A nanobody against the Hsp90 activator of Acidomonas methanolica

An aromatic, largely nonpolar site poses a problem of fit: a binder must displace water from rings and aliphatic side chains without stranding the polar groups among them. The site studied here spanned helices, strands and loops of the Hsp90 activator from Acidomonas methanolica, whose sequence as shown may represent a single domain. All structures and outcomes came from computational assessment of modelled interfaces, and none was measured.

Target sequence: MHERSATILIKAPHTVVWDALTSPSQIERYFFGTKLTTDWLIDSPMTFRGDYQGKTYEDRGTVLTFDPPTGLSYSYWSSFSGTEDLPATRLIIRYVLERFLHELNR

Starting nanobody (VHH): QVQLVESGGGLVQPGGSLRLSCAASGFTFIFAAMNWYRQVPGQGLEWVTSIPLFRPPLYADSVKGRFTVSRDNPKSTVSLQMNSLKPEDTGVYYCMAEDGFLGPTKHWGQGTQVTVSS

Residues were numbered sequentially along each chain, without an antibody scheme. Replacements were always made in the binder, and each variant was built on and compared with the current lead, initially the starting nanobody.

1. G100I replaced a CDR3 glycine whose backbone hydrogen-bonded to target Arg29. Under this variant, interaction was predicted to be strongly disfavoured. No reliable pose emerged, but isoleucine branches close to the backbone and may have crowded that bond.

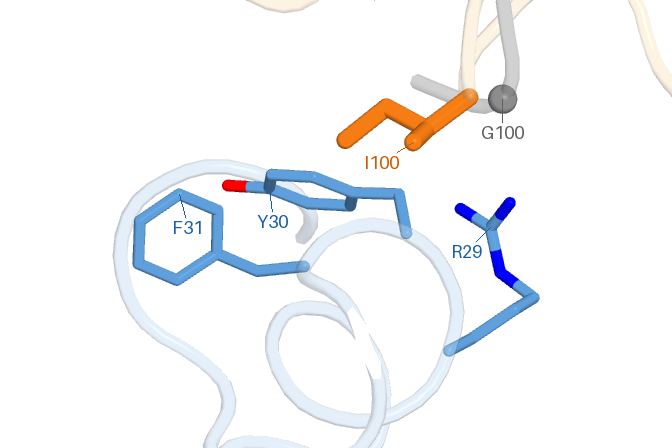
G100I laid onto the lead's pose near target Arg29, Tyr30 and Phe31, with the old side chain gray, the new one orange and target residues blue. Only one of the repeated predictions is pictured each time, with dashes for its possible hydrogen bonds; the discussion ignores those that don't recur across predictions.

2. P56I/L58V altered CDR2, where Pro56 lay against target Tyr52 and Phe80, its backbone hydrogen-bonding to Tyr52, and Leu58 touched target Tyr52 and Gln53. The pair was a predicted loss for binding. The complex could not be modelled confidently; losing proline's rigidity or leucine's reach could have been responsible.

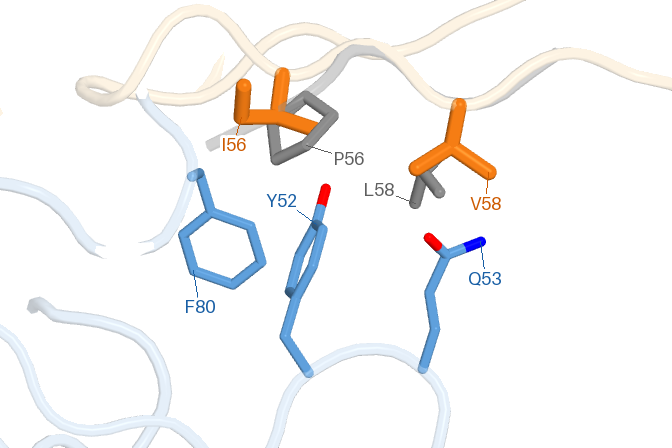
P56I/L58V superimposed on the lead's pose beside target Tyr52, Gln53 and Phe80.

3. F31G/P56A changed Pro56 together with the binder's Phe31, a CDR1 ring resting against target Leu21, Tyr30 and Tyr95. The calculations pointed to a large loss in affinity. No convincing pose remained. Glycine presumably left a nonpolar space unfilled, although its effect was inseparable from the alanine's.

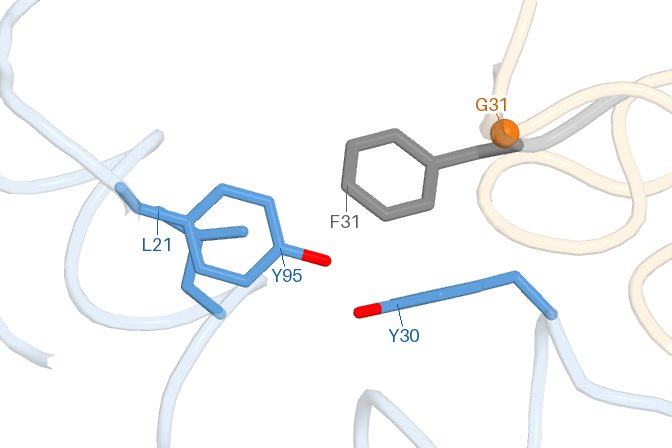
F31G overlaid on the lead's pose among target Leu21, Tyr30 and Tyr95.

4. R55Q replaced a CDR2 arginine that formed a salt bridge with target Asp59, hydrogen-bonded to target Thr34 and Tyr57, and lay against target Tyr52, Tyr57 and Phe80. Interaction was predicted to be disfavoured. The pose became uncertain, plausibly because shorter, neutral glutamine could not span this mixture of aromatic and polar partners.

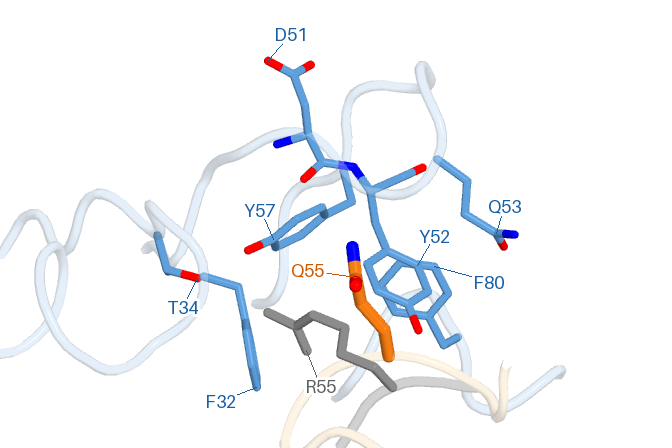
R55Q laid onto the lead's pose near target Thr34, Tyr52, Tyr57 and Phe80.

5. G100K returned to the glycine bonded to target Arg29. It was a predicted gain for binding and became the current lead. Lys100 kept the backbone bond and added contact with target Tyr30, while binder Ala33 lost target Phe32. An unbranched chain could probably lie along the ring where isoleucine could not.

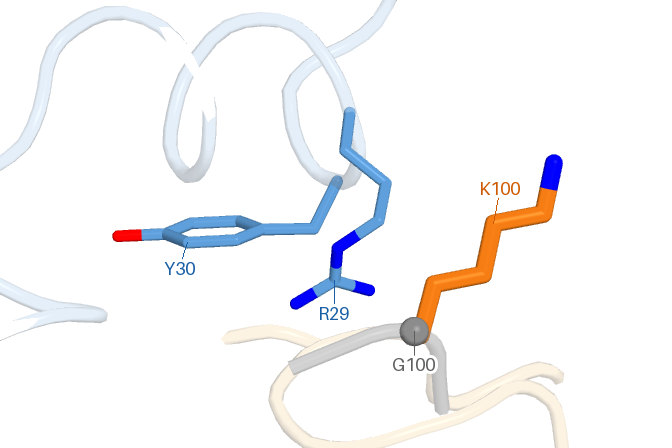
G100K beside target Arg29 and Tyr30.

6. L102F replaced a CDR3 leucine that only grazed target Ile10, Ala12, Val16, Ala20 and Arg29. The modelling indicated a loss in affinity. Phe102 settled against target Ile10, Val16 and Val17, but binder Phe101 lost its own contact with Val17, suggesting that the neighbouring rings competed for space.

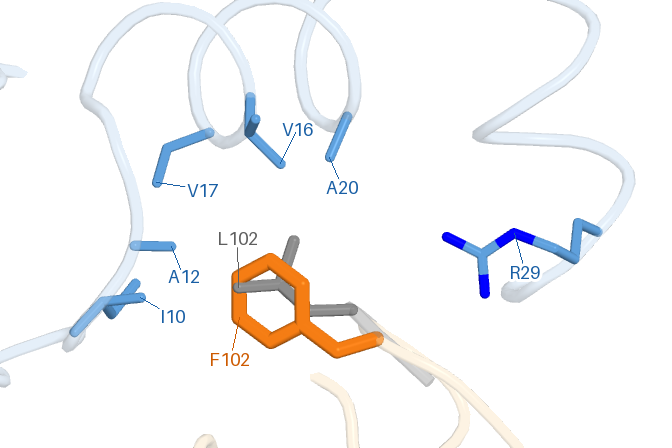
L102F near target Ile10, Val16 and Val17.

7. F27I/L53I/K100Q/F101Y changed all three CDRs. Phe27 had brushed target Ile8, and Leu53 target Phe31 and Phe32. Lys100 had touched target Tyr30, Phe101 had nestled among target Val17, Ala20, Leu21 and Tyr30, and both backbones had bonded to target Arg29. Interaction was predicted to be heavily disfavoured. With no dependable pose, a buried tyrosine hydroxyl was only one possible cause.

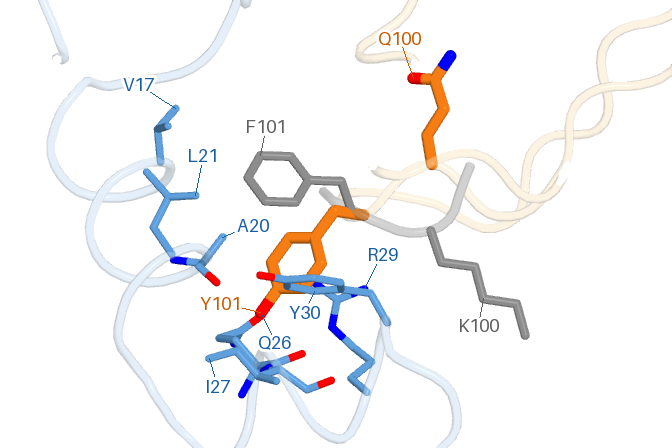
F101Y/K100Q superimposed on the lead's pose near target Val17, Ala20, Leu21, Arg29 and Tyr30.

8. F54Q replaced a CDR2 ring that contacted target Phe31, Tyr76, Leu91 and Ile93. This was a large predicted loss for binding, and no pose was convincing. A polar amide was probably a poor substitute for a ring in such hydrophobic surroundings.

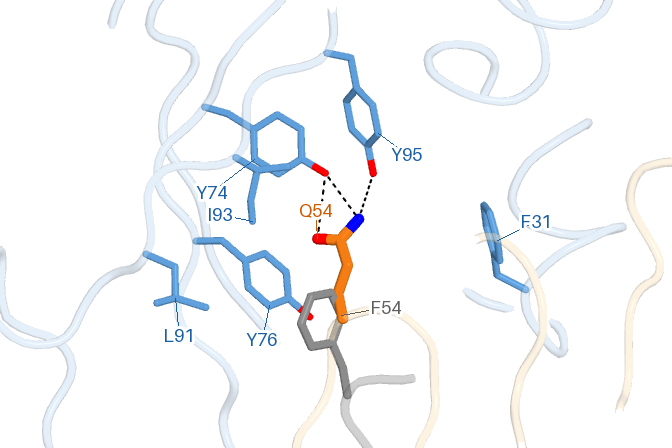
F54Q among target Phe31, Tyr76, Leu91 and Ile93.

9. L58M/F101L exchanged the leucine beside target Tyr52 and Gln53 and the phenylalanine against the target's helical residues. Computed affinity fell sharply, and the binder could not be placed reliably. Both positions stayed nonpolar, which suggested that shape mattered at one or both.

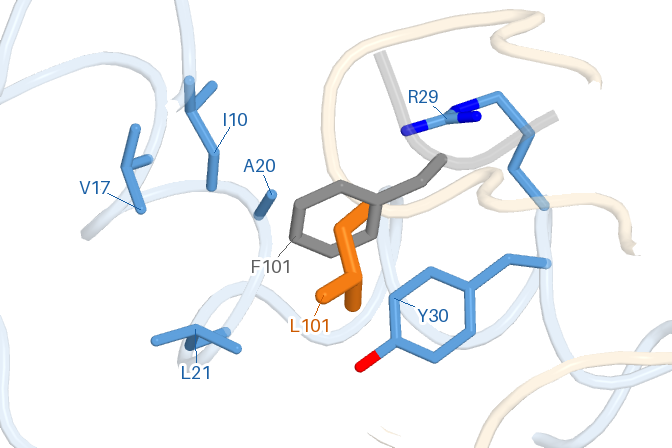
F101L near target Val17, Ala20, Leu21 and Tyr30.

10. L58D/L102W changed the same Leu58 along with the loosely engaged Leu102. Interaction was predicted to be disfavoured. Asp58 retained only a glancing contact with target Gln53, while Trp102 reached target Ile10, Ala12, Val16 and Val17. Binder Ala33 regained target Phe32, but the binder's Thr28, Asp72 and Phe101 lost target Ile10, Arg4 and Val17, respectively. Again, a large ring at 102 seemed to displace existing contacts.

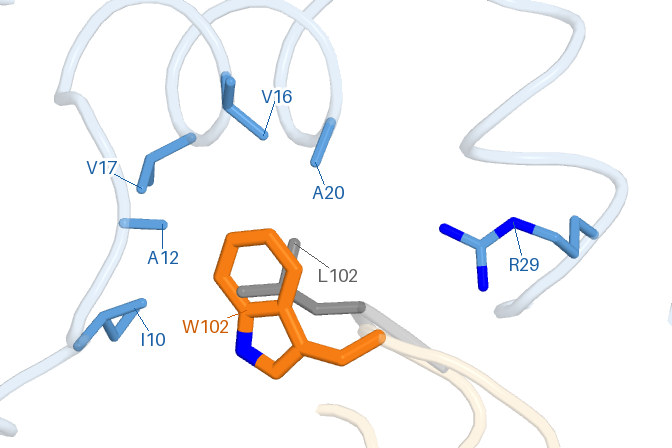
L102W beside target Ile10, Ala12, Val16 and Val17.

11. F27Y/F101M altered the ring skimming target Ile8 and the ring against the helical residues. The pair was a predicted loss for binding. Tyr27 remained peripheral; Met101 kept target Ala20, Tyr30 and the Arg29 bond but lost Val17 and Leu21. Binder Arg55 gained target Phe31, and binder Thr28 lost target Ile10. Methionine probably filled the site less completely, though it was not tested alone.

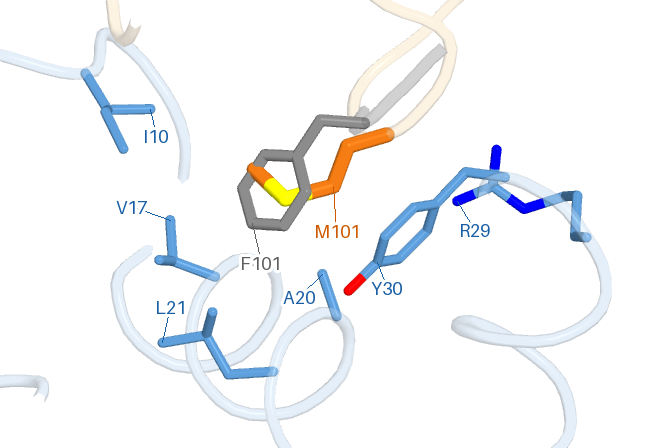
F101M near target Val17, Ala20, Leu21, Arg29 and Tyr30.

12. R55T/P56K/F101D/L102F replaced the arginine paired with target Asp59, the proline against target Tyr52, and the two CDR3 residues facing target Val16 to Leu21. The calculations indicated a severe loss in affinity and gave no trustworthy pose. Removing the salt bridge and putting a carboxylate into a nonpolar site were both plausible causes.

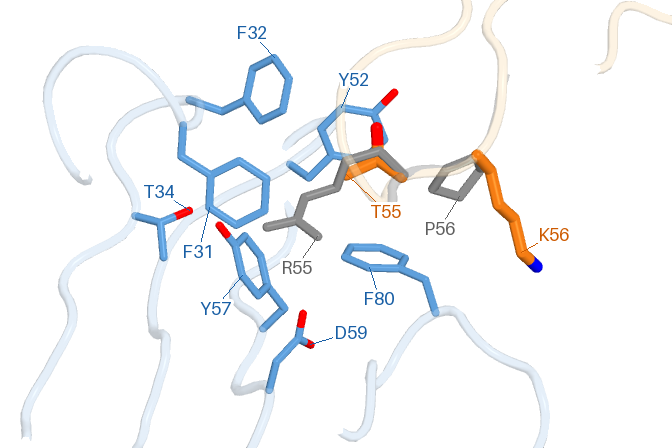
R55T/P56K overlaid on the lead's pose near target Tyr52, Tyr57, Asp59 and Phe80.

13. T28G/L53F/F101V/L102F changed Thr28, then touching target Ile8 and Ile10, Leu53 at the edge of target Phe31 and Phe32, and the same CDR3 pair. Interaction was predicted to be strongly disfavoured, with no settled pose. Valine may have been too small for position 101, but four simultaneous changes prevented attribution.

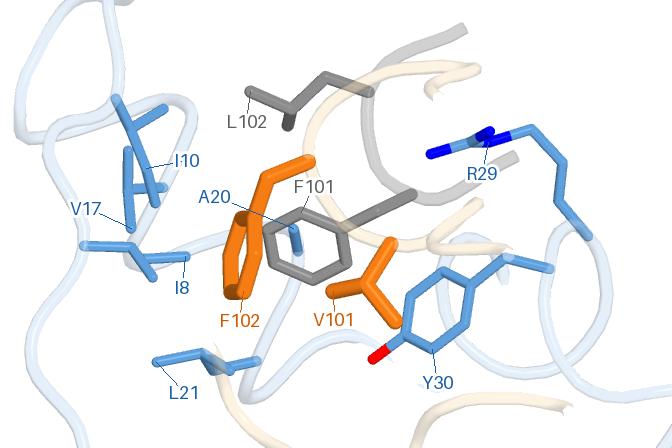
F101V/L102F near target Ile10, Val17, Ala20, Leu21 and Tyr30.

14. I30L/P52K replaced CDR1 Ile30, which had no persistent target contact, and CDR2 Pro52, which touched target Phe32 and Tyr52. This was a large predicted gain for binding and became the current lead. Leu30 grazed target Tyr95, and Lys52 kept only Phe32. Binder Phe54 lost target Phe31, binder Arg55 lost its salt bridge, and binder Lys75 approached the like-charged target Arg4. These contacts did not explain the gain.

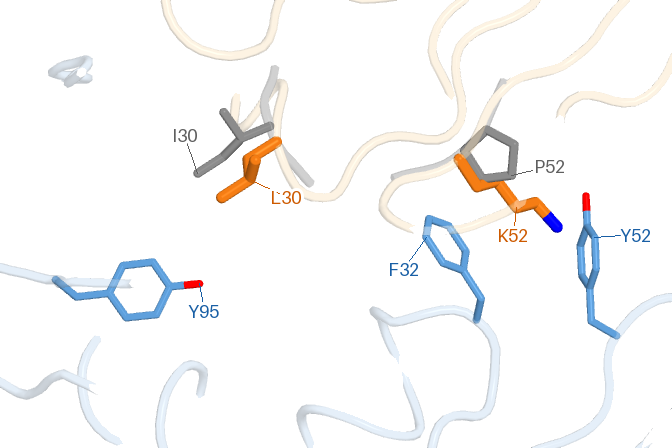
P52K/I30L near target Phe32, Tyr52 and Tyr95.

15. L53M/L58Q replaced two leucines, the first now against target Phe31 and the second against target Tyr52 and Gln53. The modelling suggested a loss in affinity. Met53 kept its partner and binder Phe54 regained target Phe31, but Gln58 held only Tyr52. Reduced coverage at 58 may have contributed.

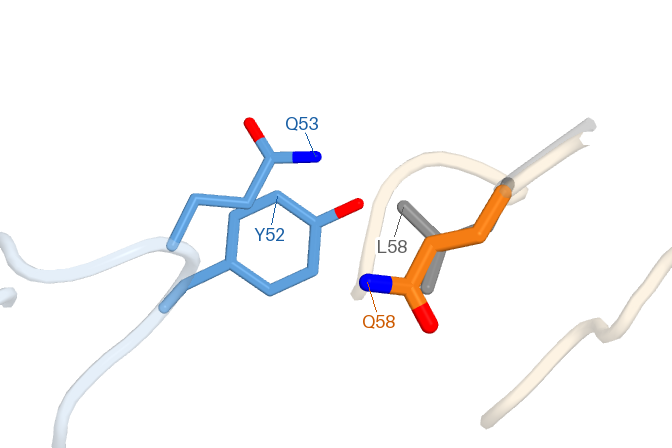
L58Q beside target Tyr52 and Gln53.

16. T28D/F31L altered the threonine touching target Ile10 and the CDR1 ring against target Leu21, Tyr30 and Tyr95. Interaction was predicted to be greatly disfavoured. Asp28 merely brushed target Ile8 and Tyr95, and Leu31 contacted target Tyr30 and Phe31, losing Leu21 and Tyr95. Binder Phe54 gained target Ser78, while binder Asp72 lost its salt bridge to target Arg4. Either the added charge or the missing ring could have been costly.

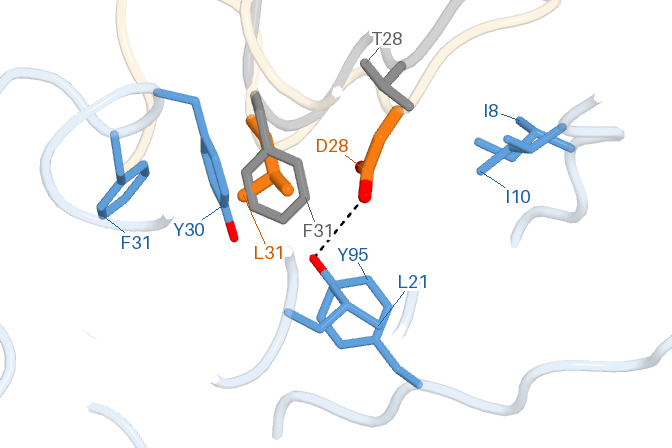
F31L/T28D near target Ile8, Ile10, Leu21, Tyr30, Phe31 and Tyr95.

17. T28I/A33L/L53P/G103E changed residues that touched target Ile10, Phe32, Phe31 and, faintly, Arg29, respectively. The set was a predicted gain for binding and was retained. Ile28 moved to target Ile8, Leu33 kept target Phe32, Pro53 contacted both target Phe31 and Phe32, and Glu103 found no steady partner. Binder Leu30 took over target Ile93 from binder Phe54, which gained target Phe31 and Ser78; binder Arg55 and Leu58 lost target Thr34 and Tyr52, respectively. Better nonpolar fit was a plausible cause, but no replacement was isolated.

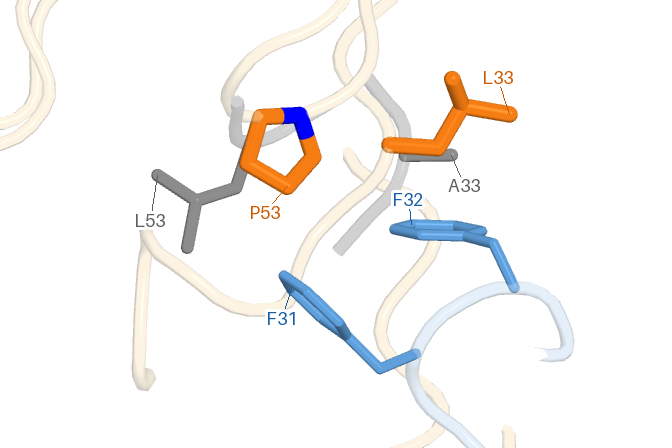
L53P/A33L beside target Phe31 and Phe32.

The best design overall thus carried T28I/I30L/A33L/P52K/L53P/G100K/G103E. It was predicted to bind far better than the starting nanobody, through a confidently modelled interface in which binder Arg55 again paired with target Asp59.

Final nanobody: QVQLVESGGGLVQPGGSLRLSCAASGFIFLFALMNWYRQVPGQGLEWVTSIKPFRPPLYADSVKGRFTVSRDNPKSTVSLQMNSLKPEDTGVYYCMAEDKFLEPTKHWGQGTQVTVSS

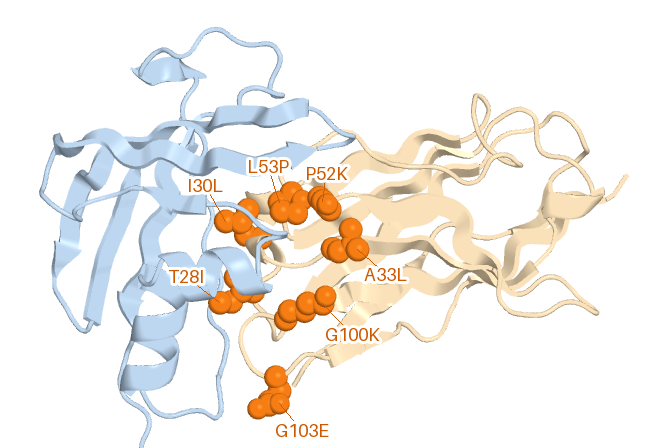
The final complex, with the target pale blue, the binder pale orange and side chains differing from the start as orange spheres.

Taken together, the predictions favoured three phenylalanines in the binder: position 31 against target Leu21, Tyr30 and Tyr95; 54 against target Phe31, Tyr76 and Leu91; and 101 against target Val17, Ala20, Leu21 and Tyr30. Only 54 was tested alone, but every variant replacing any of them fared worse. The models also favoured arginine at 55, spanning the target's aromatic rings and Asp59, and unbranched lysine at 100, along target Tyr30 with its backbone bonded to Arg29.

On evidence from combined replacements only, they favoured keeping Pro56 and Leu58, nonpolar side chains at 28, 30, 33 and 53, and lysine at 52. They argued against smaller or polar substitutes for the three rings, shortening Arg55, isoleucine at 100, and large aromatics at 102, where new contacts came at a neighbour's expense.